A lysine on one helix of shikimate kinase from Candidatus Pelagibacterales stood out in this site, because all three CDRs of the starting nanobody reached it. The structures and binding effects described here all came from computation, not from measurement.

Target sequence: MNSNKNLVFLGMMGSGKSSIGAMVSKQLNIPFIDIDNLIEEHAGMTISEIFKVNGEAYFRNLEEKITIKSLKHKKVVVSLGGGSFINDKIRKDILKNHFSFWLDWDDLVLIKRIKGSKKRPLASNSTDLEIKAIINKRKKVYSKANFKINCNKLTKSEIVKTIIKTYGLN

Starting nanobody: ELQLVESGGGLVQAGGSLTVSCAASGFPIGTEIMHWSRQAPGKERELVATIEDDGITGYADTVKGRFTISRDNAKNTLYLQMNSLKPEDTAMYYCARLSDYYFFVRYWGQGTQVTVSG

In silico complex, binder last:
Amino acid sequence: MNSNKNLVFLGMMGSGKSSIGAMVSKQLNIPFIDIDNLIEEHAGMTISEIFKVNGEAYFRNLEEKITIKSLKHKKVVVSLGGGSFINDKIRKDILKNHFSFWLDWDDLVLIKRIKGSKKRPLASNSTDLEIKAIINKRKKVYSKANFKINCNKLTKSEIVKTIIKTYGLN
Amino acid sequence: ELQLVESGGGLVQAGGSLTVSCAASGFPIGTEIMHWSRQAPGKERELVATIEDDGITGYADTVKGRFTISRDNAKNTLYLQMNSLKPEDTAMYYCARLSDYYFFVRYWGQGTQVTVSG
Repeated sequence: MNSNKNLVFLGMMGSGKSSIGAMVSKQLNIPFIDIDNLIEEHAGMTISEIFKVNGEAYFRNLEEKITIKSLKHKKVVVSLGGGSFINDKIRKDILKNHFSFWLDWDDLVLIKRIKGSKKRPLASNSTDLEIKAIINKRKKVYSKANFKINCNKLTKSEIVKTIIKTYGLN
Repeated sequence: ELQLVESGGGLVQAGGSLTVSCAASGFPIGTEIMHWSRQAPGKERELVATIEDDGITGYADTVKGRFTISRDNAKNTLYLQMNSLKPEDTAMYYCARLSDYYFFVRYWGQGTQVTVSG
């Protein structure tokens, strides 16, 4: 087992990357890094505010810098931000140097969770067609992750056990 | 600079057909989720049709079977073919790019007016 590689979690909003990542971190007794939290801490404002004040291009550059820096740690759990794995530079680094886990859920499960959330109103106020189109586009990139974790019909505890078993075999 | 310019709107009789176009610049439309939306006077903007980067399409129930979204990647142009038009289809029609990056941000054109009489 390569103890220097990080465990990197990715998936759509509503997939549970932060919750599952925190549980895996606790069970493996290694640190947890949430990229979205680090971005907000660095900027001193919410991600929504960063978009309003500085725009998308600025946010993409900030996310890239923070994510690449975070991946320099050894033996930590990283929950990626929403755009991190779409970035070619970040994705190539993760695929080369770390273990990546895609938390895969059925489209209907994700749509329900996204529409029920108040954290991202542009997403939660979108139509089912728009949300499904985003999910479909993201799947094409997320499928490049080292490991696909089918989360359907599993509890959080069962998902965590699956991830740790997968990590232990590699 | 990202730019979306709609055209081809106009006055058409009920039961008629019309195609509206959206010329895109600053990005290749074939790599993006694109859609048409419309806004009738005094109403909220509503989604009409989507086309994904791989060509999968989606339609609002109110237009299924009558409208067809398509694109020409070589011309970087999005189309909406509208058949069997009804007075209820009267609206400003907007082309948009739906960013899948963060927060579902939308980039809109200026719109083209479609008026269905009769």

Numbering runs sequentially along each chain, with no antibody scheme, making that lysine Lys137. Each step changed the parent, meaning the best design so far.

The first step combined Y101H and F104Y in CDR3. Tyr101 lay against the target's Phe59, Arg60 and Gly83 and hydrogen-bonded to Glu63, while Phe104 sat among the target's Met13, Ala123, Ile131 and Ile134. Binding-wise, the variant was predicted to be severely impaired. It could not be placed reliably, though extra polarity in a greasy pocket may have contributed.

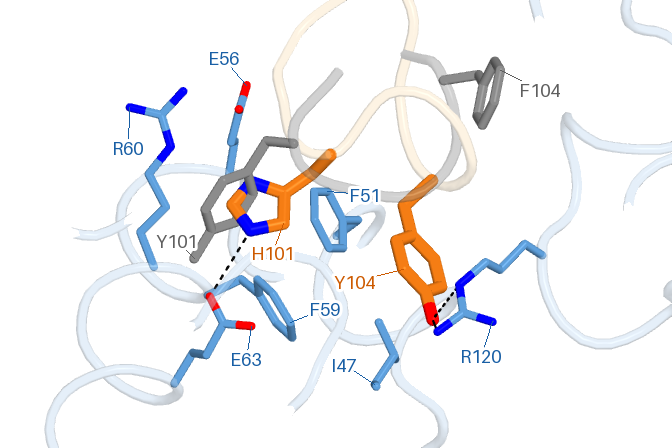
Y101H and F104Y, with old side chains gray, new ones orange and target residues, including Phe59, Arg60 and Glu63, blue. The close-ups each come from a single predicted structure, whose polar contacts are dashed; the text goes by what most predictions agree on, which may be fewer bonds.

Next came I33N in CDR1, where the isoleucine rested on the target's Ala133, Ile134 and Lys137. With I33N in place, the target was expected to be engaged far worse than by the parent. No dependable pose emerged; presumably an amide suits this largely aliphatic helix face poorly.

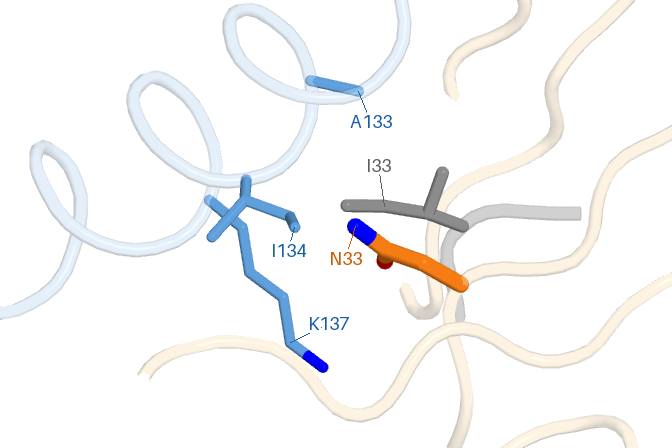
I33N beside target Ala133, Ile134 and Lys137.

E52D in CDR2 came with F103Y in CDR3. Glu52 touched target Ala133 and hydrogen-bonded to Asn136, and Phe103 leaned on target Ile47, Ser48 and Arg120. The variant's affinity was estimated to be higher, and it became the parent. Asp52 made no lasting contact, whereas Tyr103 lay against target Met12, Met13 and Arg138, hydrogen-bonding to the Met13 backbone. That bond may have helped, but neither change was tested alone.

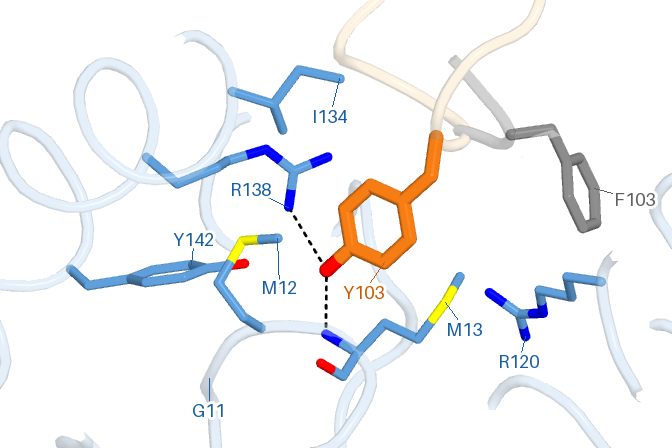
F103Y among target Met12, Met13, Arg120 and Arg138.

D53Q and Y107V altered a CDR2 aspartate salt-bridged to target Lys140 and a CDR3 tyrosine hydrogen-bonded to target Glu56. For this binder, the computed association was strongly disfavored relative to the parent. Its placement was uncertain, and losing either polar link could have been responsible.

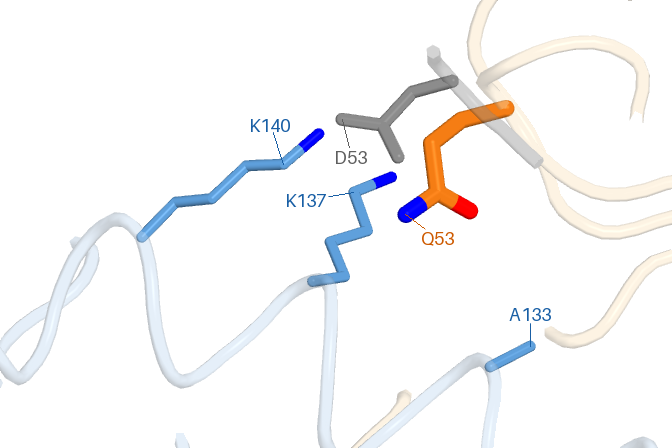
D53Q near target Ala133, Lys137 and Lys140.

Y103D replaced the tyrosine lying against target Met12, Met13 and Arg138. The thing to know about Y103D is that it strengthened the predicted interaction, so it was carried forward. Asp103 nestled against target Arg120 and Leu122 and hydrogen-bonded to the backbone of Leu122 and Ala123. Carboxylates are good partners for exposed backbone amides near the start of a helix, which probably explains the gain.

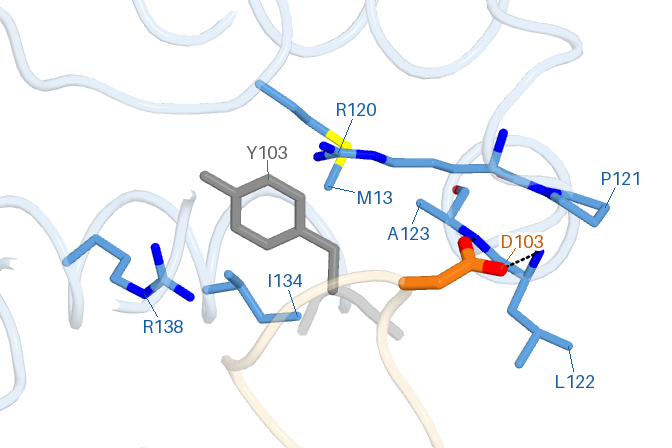
Y103D with target Met13, Arg120, Leu122 and Ala123.

Y59L changed a CDR2 tyrosine that only grazed target Leu129. Modelled binding was essentially unchanged, and the parent stayed. The leucine brushed the same residue just as lightly, suggesting a peripheral position.

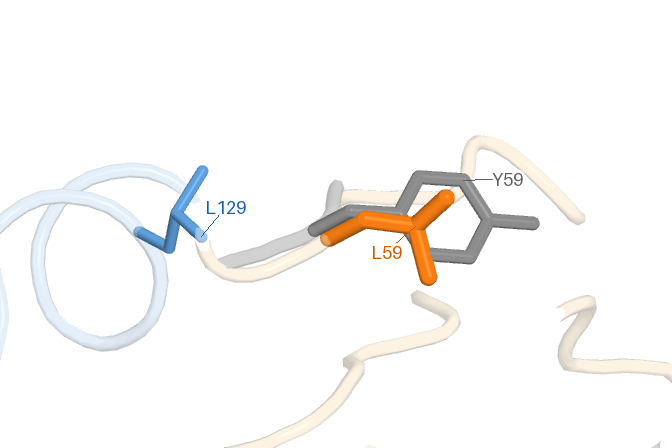
Y59L next to target Leu129.

D54A and Y102L followed. Asp54 in CDR2 formed a salt bridge with target Lys140, and Tyr102 in CDR3 contacted target Ile47, Phe51 and Arg120. With both in place, the target was predicted to be engaged worse than by the parent. Ala54 hardly reached Lys140, Leu102 settled on target Phe51, Glu56 and Phe59, and the binder's Asp100 lost its bridge to target Arg138. The missing charge pairs and the loop rearrangement were both plausible costs.

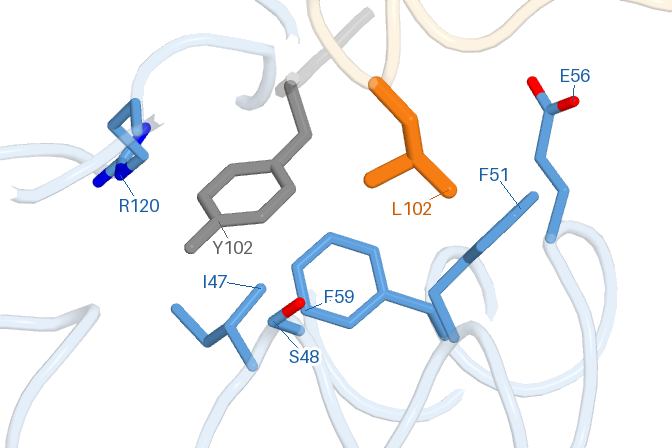
Y102L among target Ile47, Phe51, Phe59 and Arg120.

D54Y changed the same Lys140 partner, this time alongside Y101K. In this parent, Tyr101 touched target Phe51, Phe59, Arg60 and Gly83 and bonded to Glu63. Affinity was estimated to be far lower than the parent's. There was no trustworthy pose, but a lost acid and an added lysine would likely both sit badly beside basic target residues.

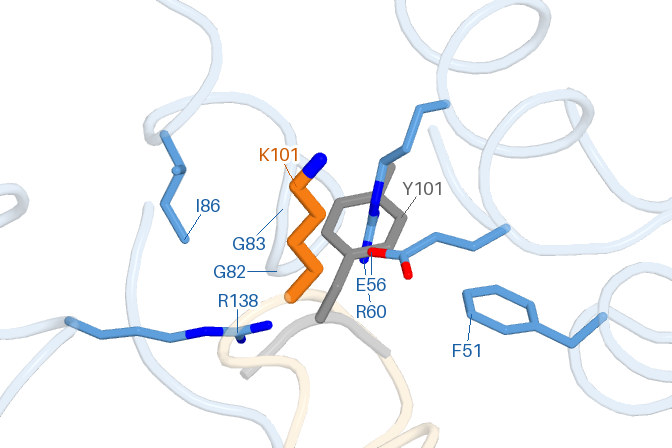
Y101K with target Phe51, Glu56, Arg60 and Ile86.

Y101I and F104W replaced that same tyrosine and the phenylalanine enclosed by target Met13, Ile114, Ala123, Ile131 and Ile134. For the binder carrying them, the computed association was favored over the parent's, and both were kept. Ile101 gave up the Glu63 bond and lay on target Phe51, Glu56, Phe59 and Ile86. Trp104 retained the pocket contacts and added target Met12 and Ser126, while nearby CDR3 residues gained links to target Arg120 and Leu122. The indole probably filled the pocket better, although this step could not apportion the credit.

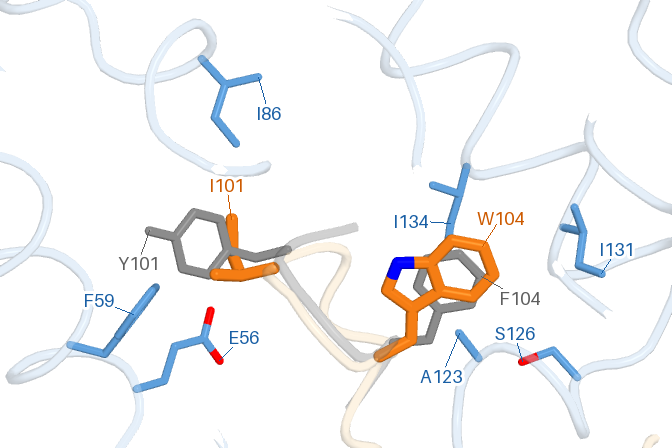
Y101I and F104W with target Phe59, Ile86, Ser126 and Ile134.

E32D and D54I changed acids in CDR1 and CDR2 that paired with target Lys137 and Lys140, respectively. Together they greatly weakened the predicted interaction. No convincing complex resulted. Isoleucine cannot form a salt bridge, and the shorter aspartate may have struggled to reach its lysine.

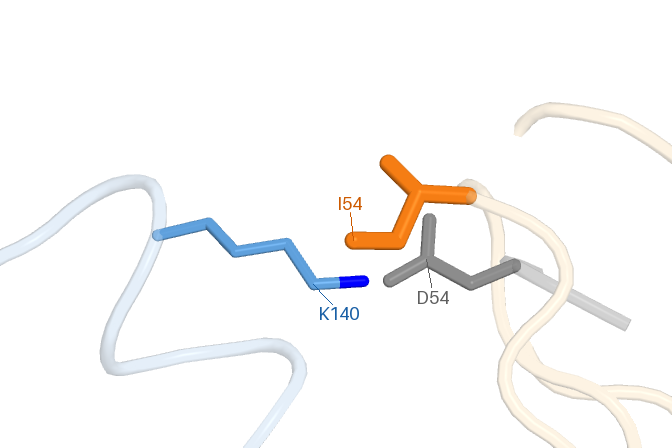
D54I beside target Lys140.

R97D and D103G both fell in CDR3. Arg97 bridged to target Glu56 while lying near the like-charged Arg60, and Asp103 held the target backbone at Leu122 and Ala123. Binding was predicted to be badly impaired, and the pose was unresolved. Any attraction gained toward Arg60 may have been outweighed by repulsion from Glu56 or by a looser, unanchored loop.

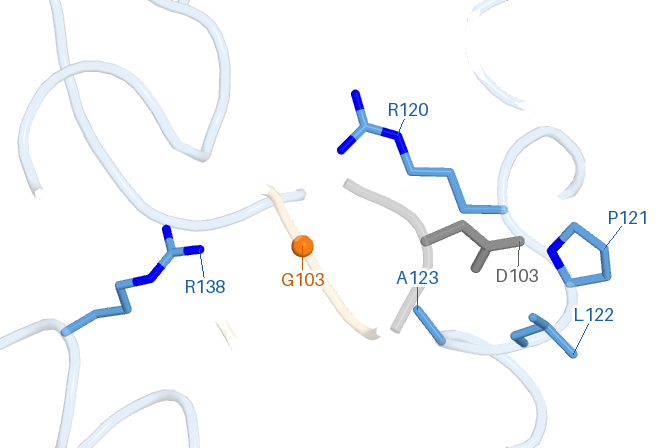
D103G laid onto the parent's pose, near target Arg120, Leu122 and Ala123.

Y102S and W104F exchanged the tyrosine on target Ile47, Phe51 and Arg120 and the tryptophan in the Met13 pocket. With these in place, the target was expected to be engaged far worse than by the parent. Ser102 touched target Phe51 and hydrogen-bonded to Glu56 but left Ile47 and Arg120, and Phe104 missed target Met12, Ile114 and Ser126. The binder's Asp100 also lost its Arg138 bridge. Reduced burial seems a likely contributor.

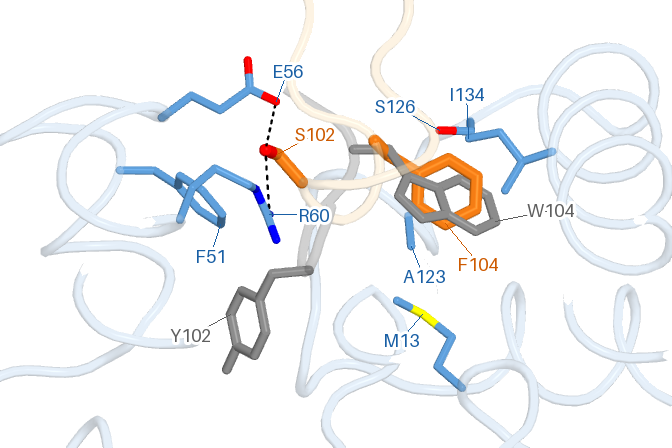
Y102S and W104F with target Met13, Phe51, Glu56 and Ile134.

S99D and Y107N changed CDR3 residues that each hydrogen-bonded to target Glu56. The variant's estimated affinity was far below the parent's. Asp99 bridged to target Arg60 but sat close to Glu56, Asn107 found no stable partner, and Ile101 came away from target Phe51, Glu56 and Phe59. Repulsion between the acids may have displaced this stretch of loop.

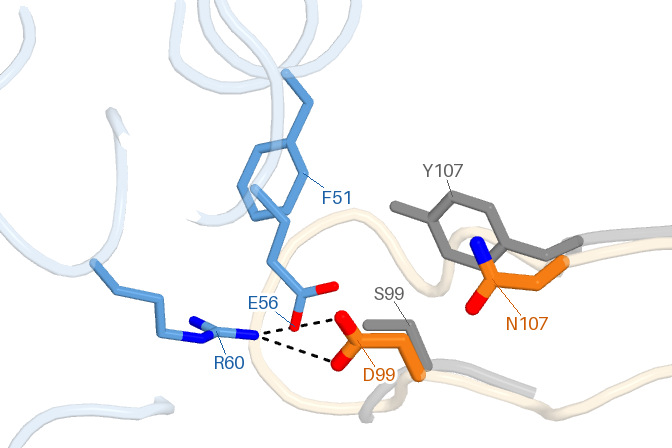
S99D and Y107N near target Phe51, Glu56 and Arg60.

W104L, made alone, replaced the indole spanning the target pocket from Met12 and Met13 to Ile131 and Ile134. The modelled association was strongly disfavored relative to the parent. Leu104 reached only target Ala123 and Ile134, and the binder's Arg106 lost its bond to the Leu122 backbone. Apparently this pocket needed bulk as well as hydrophobicity.

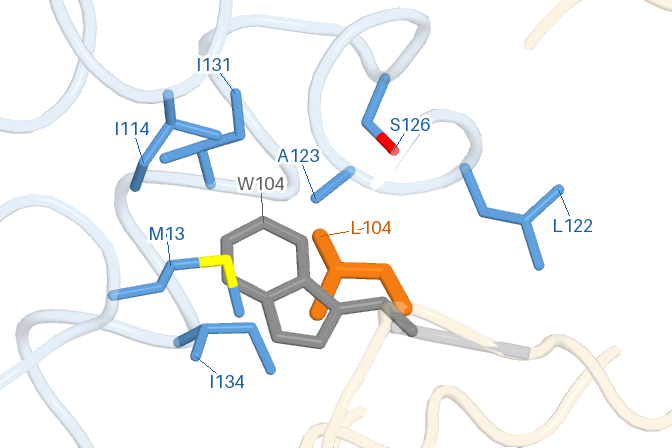
W104L among target Met13, Ile114, Ala123 and Ile134.

I33W and D103F replaced the isoleucine on the target's Lys137 helix and the aspartate bonded to its Leu122 and Ala123 backbone. The pair sharply weakened the computed interaction, leaving no credible pose. Tryptophan may have crowded the helix, and a phenyl ring cannot make the carboxylate's hydrogen bonds.

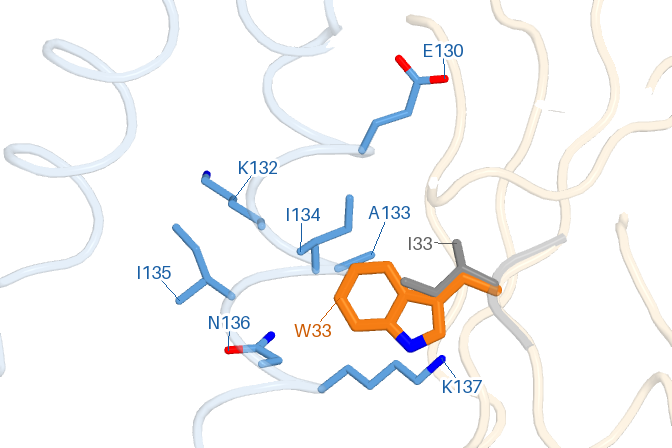
I33W laid onto the parent's pose, against target Ala133, Ile134 and Lys137.

T31F in CDR1 accompanied L98F in CDR3. Thr31 bonded through its backbone to target Lys137, and Leu98 rested on target Glu130 and Ile134. Binding-wise, the variant was modelled as heavily impaired. Without a reliable placement, crowding by either ring remains a guess.

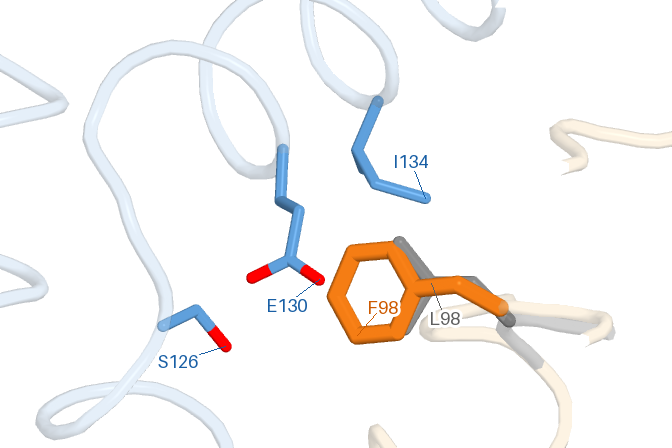
L98F beside target Ser126, Glu130 and Ile134.

L98E changed that leucine again, now with D100V. Asp100 touched target Ile134 and formed salt bridges with Lys137 and Arg138. With these in place, predicted engagement was far worse than the parent's. The complex was ill defined, but an acid beside target Glu130 and the removal of those bridges could each have hurt.

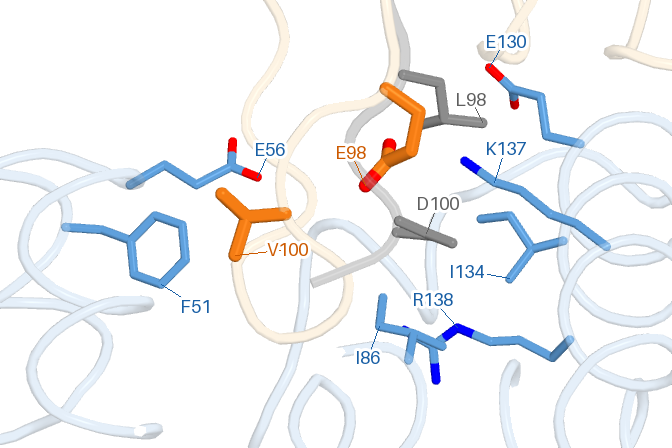
L98E and D100V laid onto the parent's pose, with target Glu130, Ile134, Lys137 and Arg138.

D103V and W104F changed the aspartate at target Leu122 and Ala123 and the neighboring pocket tryptophan. Affinity was estimated to be much lower than the parent's. Val103 had no consistent contact, and the binder's Asp100 traded target Arg138 for Arg60. Phe104 kept the pocket contacts apart from Met12, so the lost backbone anchor may have mattered considerably, though the changes were not separated.

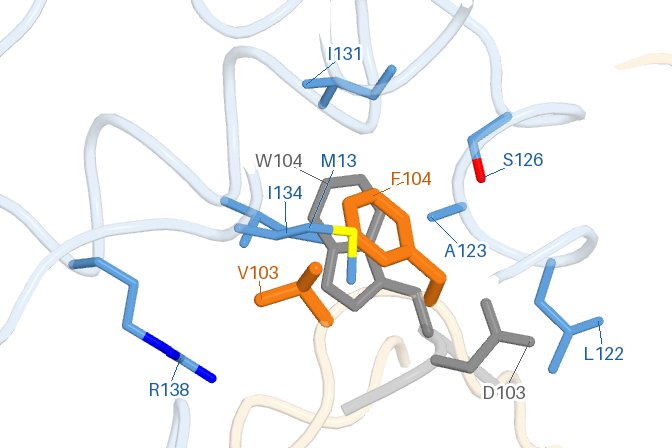
D103V and W104F with target Met13, Leu122, Ala123 and Arg138.

The best design overall carried E52D, Y101I, F103D (by way of tyrosine) and F104W. Its predicted binding ranked far above that of the start, and its interface was modelled with confidence.

Final nanobody: ELQLVESGGGLVQAGGSLTVSCAASGFPIGTEIMHWSRQAPGKERELVATIDDDGITGYADTVKGRFTISRDNAKNTLYLQMNSLKPEDTAMYYCARLSDIYDWVRYWGQGTQVTVSG

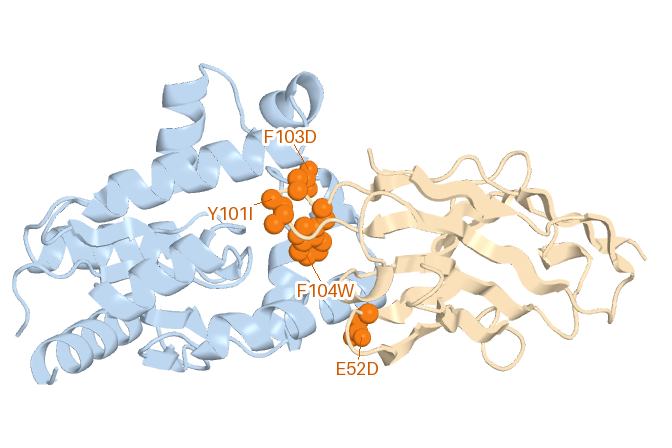
The whole final complex, with the target pale blue, the binder pale orange and side chains that differ from the start as orange spheres.

For this target, the predictions favored an interface carried mainly by CDR3: tryptophan at 104 in the hydrophobic pocket, aspartate at 103 against the target's Leu122 and Ala123 backbone, and Ile101 and Tyr102 around target Phe51. Along the Lys137 helix they favored medium aliphatic side chains at binder positions 33 and 98, with acids at 32, 53, 54 and 100 facing target Lys137, Arg138 and Lys140. The binder's Arg97, Ser99 and Tyr107 supplied partners for target Glu56. The evidence was cleanest at 33, 103 and 104, which were changed singly; the other preferences rested on paired changes. The predictions argued against shrinking 102 or 104, putting polar or bulky residues at 33 or 98, removing the contacting acids, or adding acids beside target Glu56 or Glu130.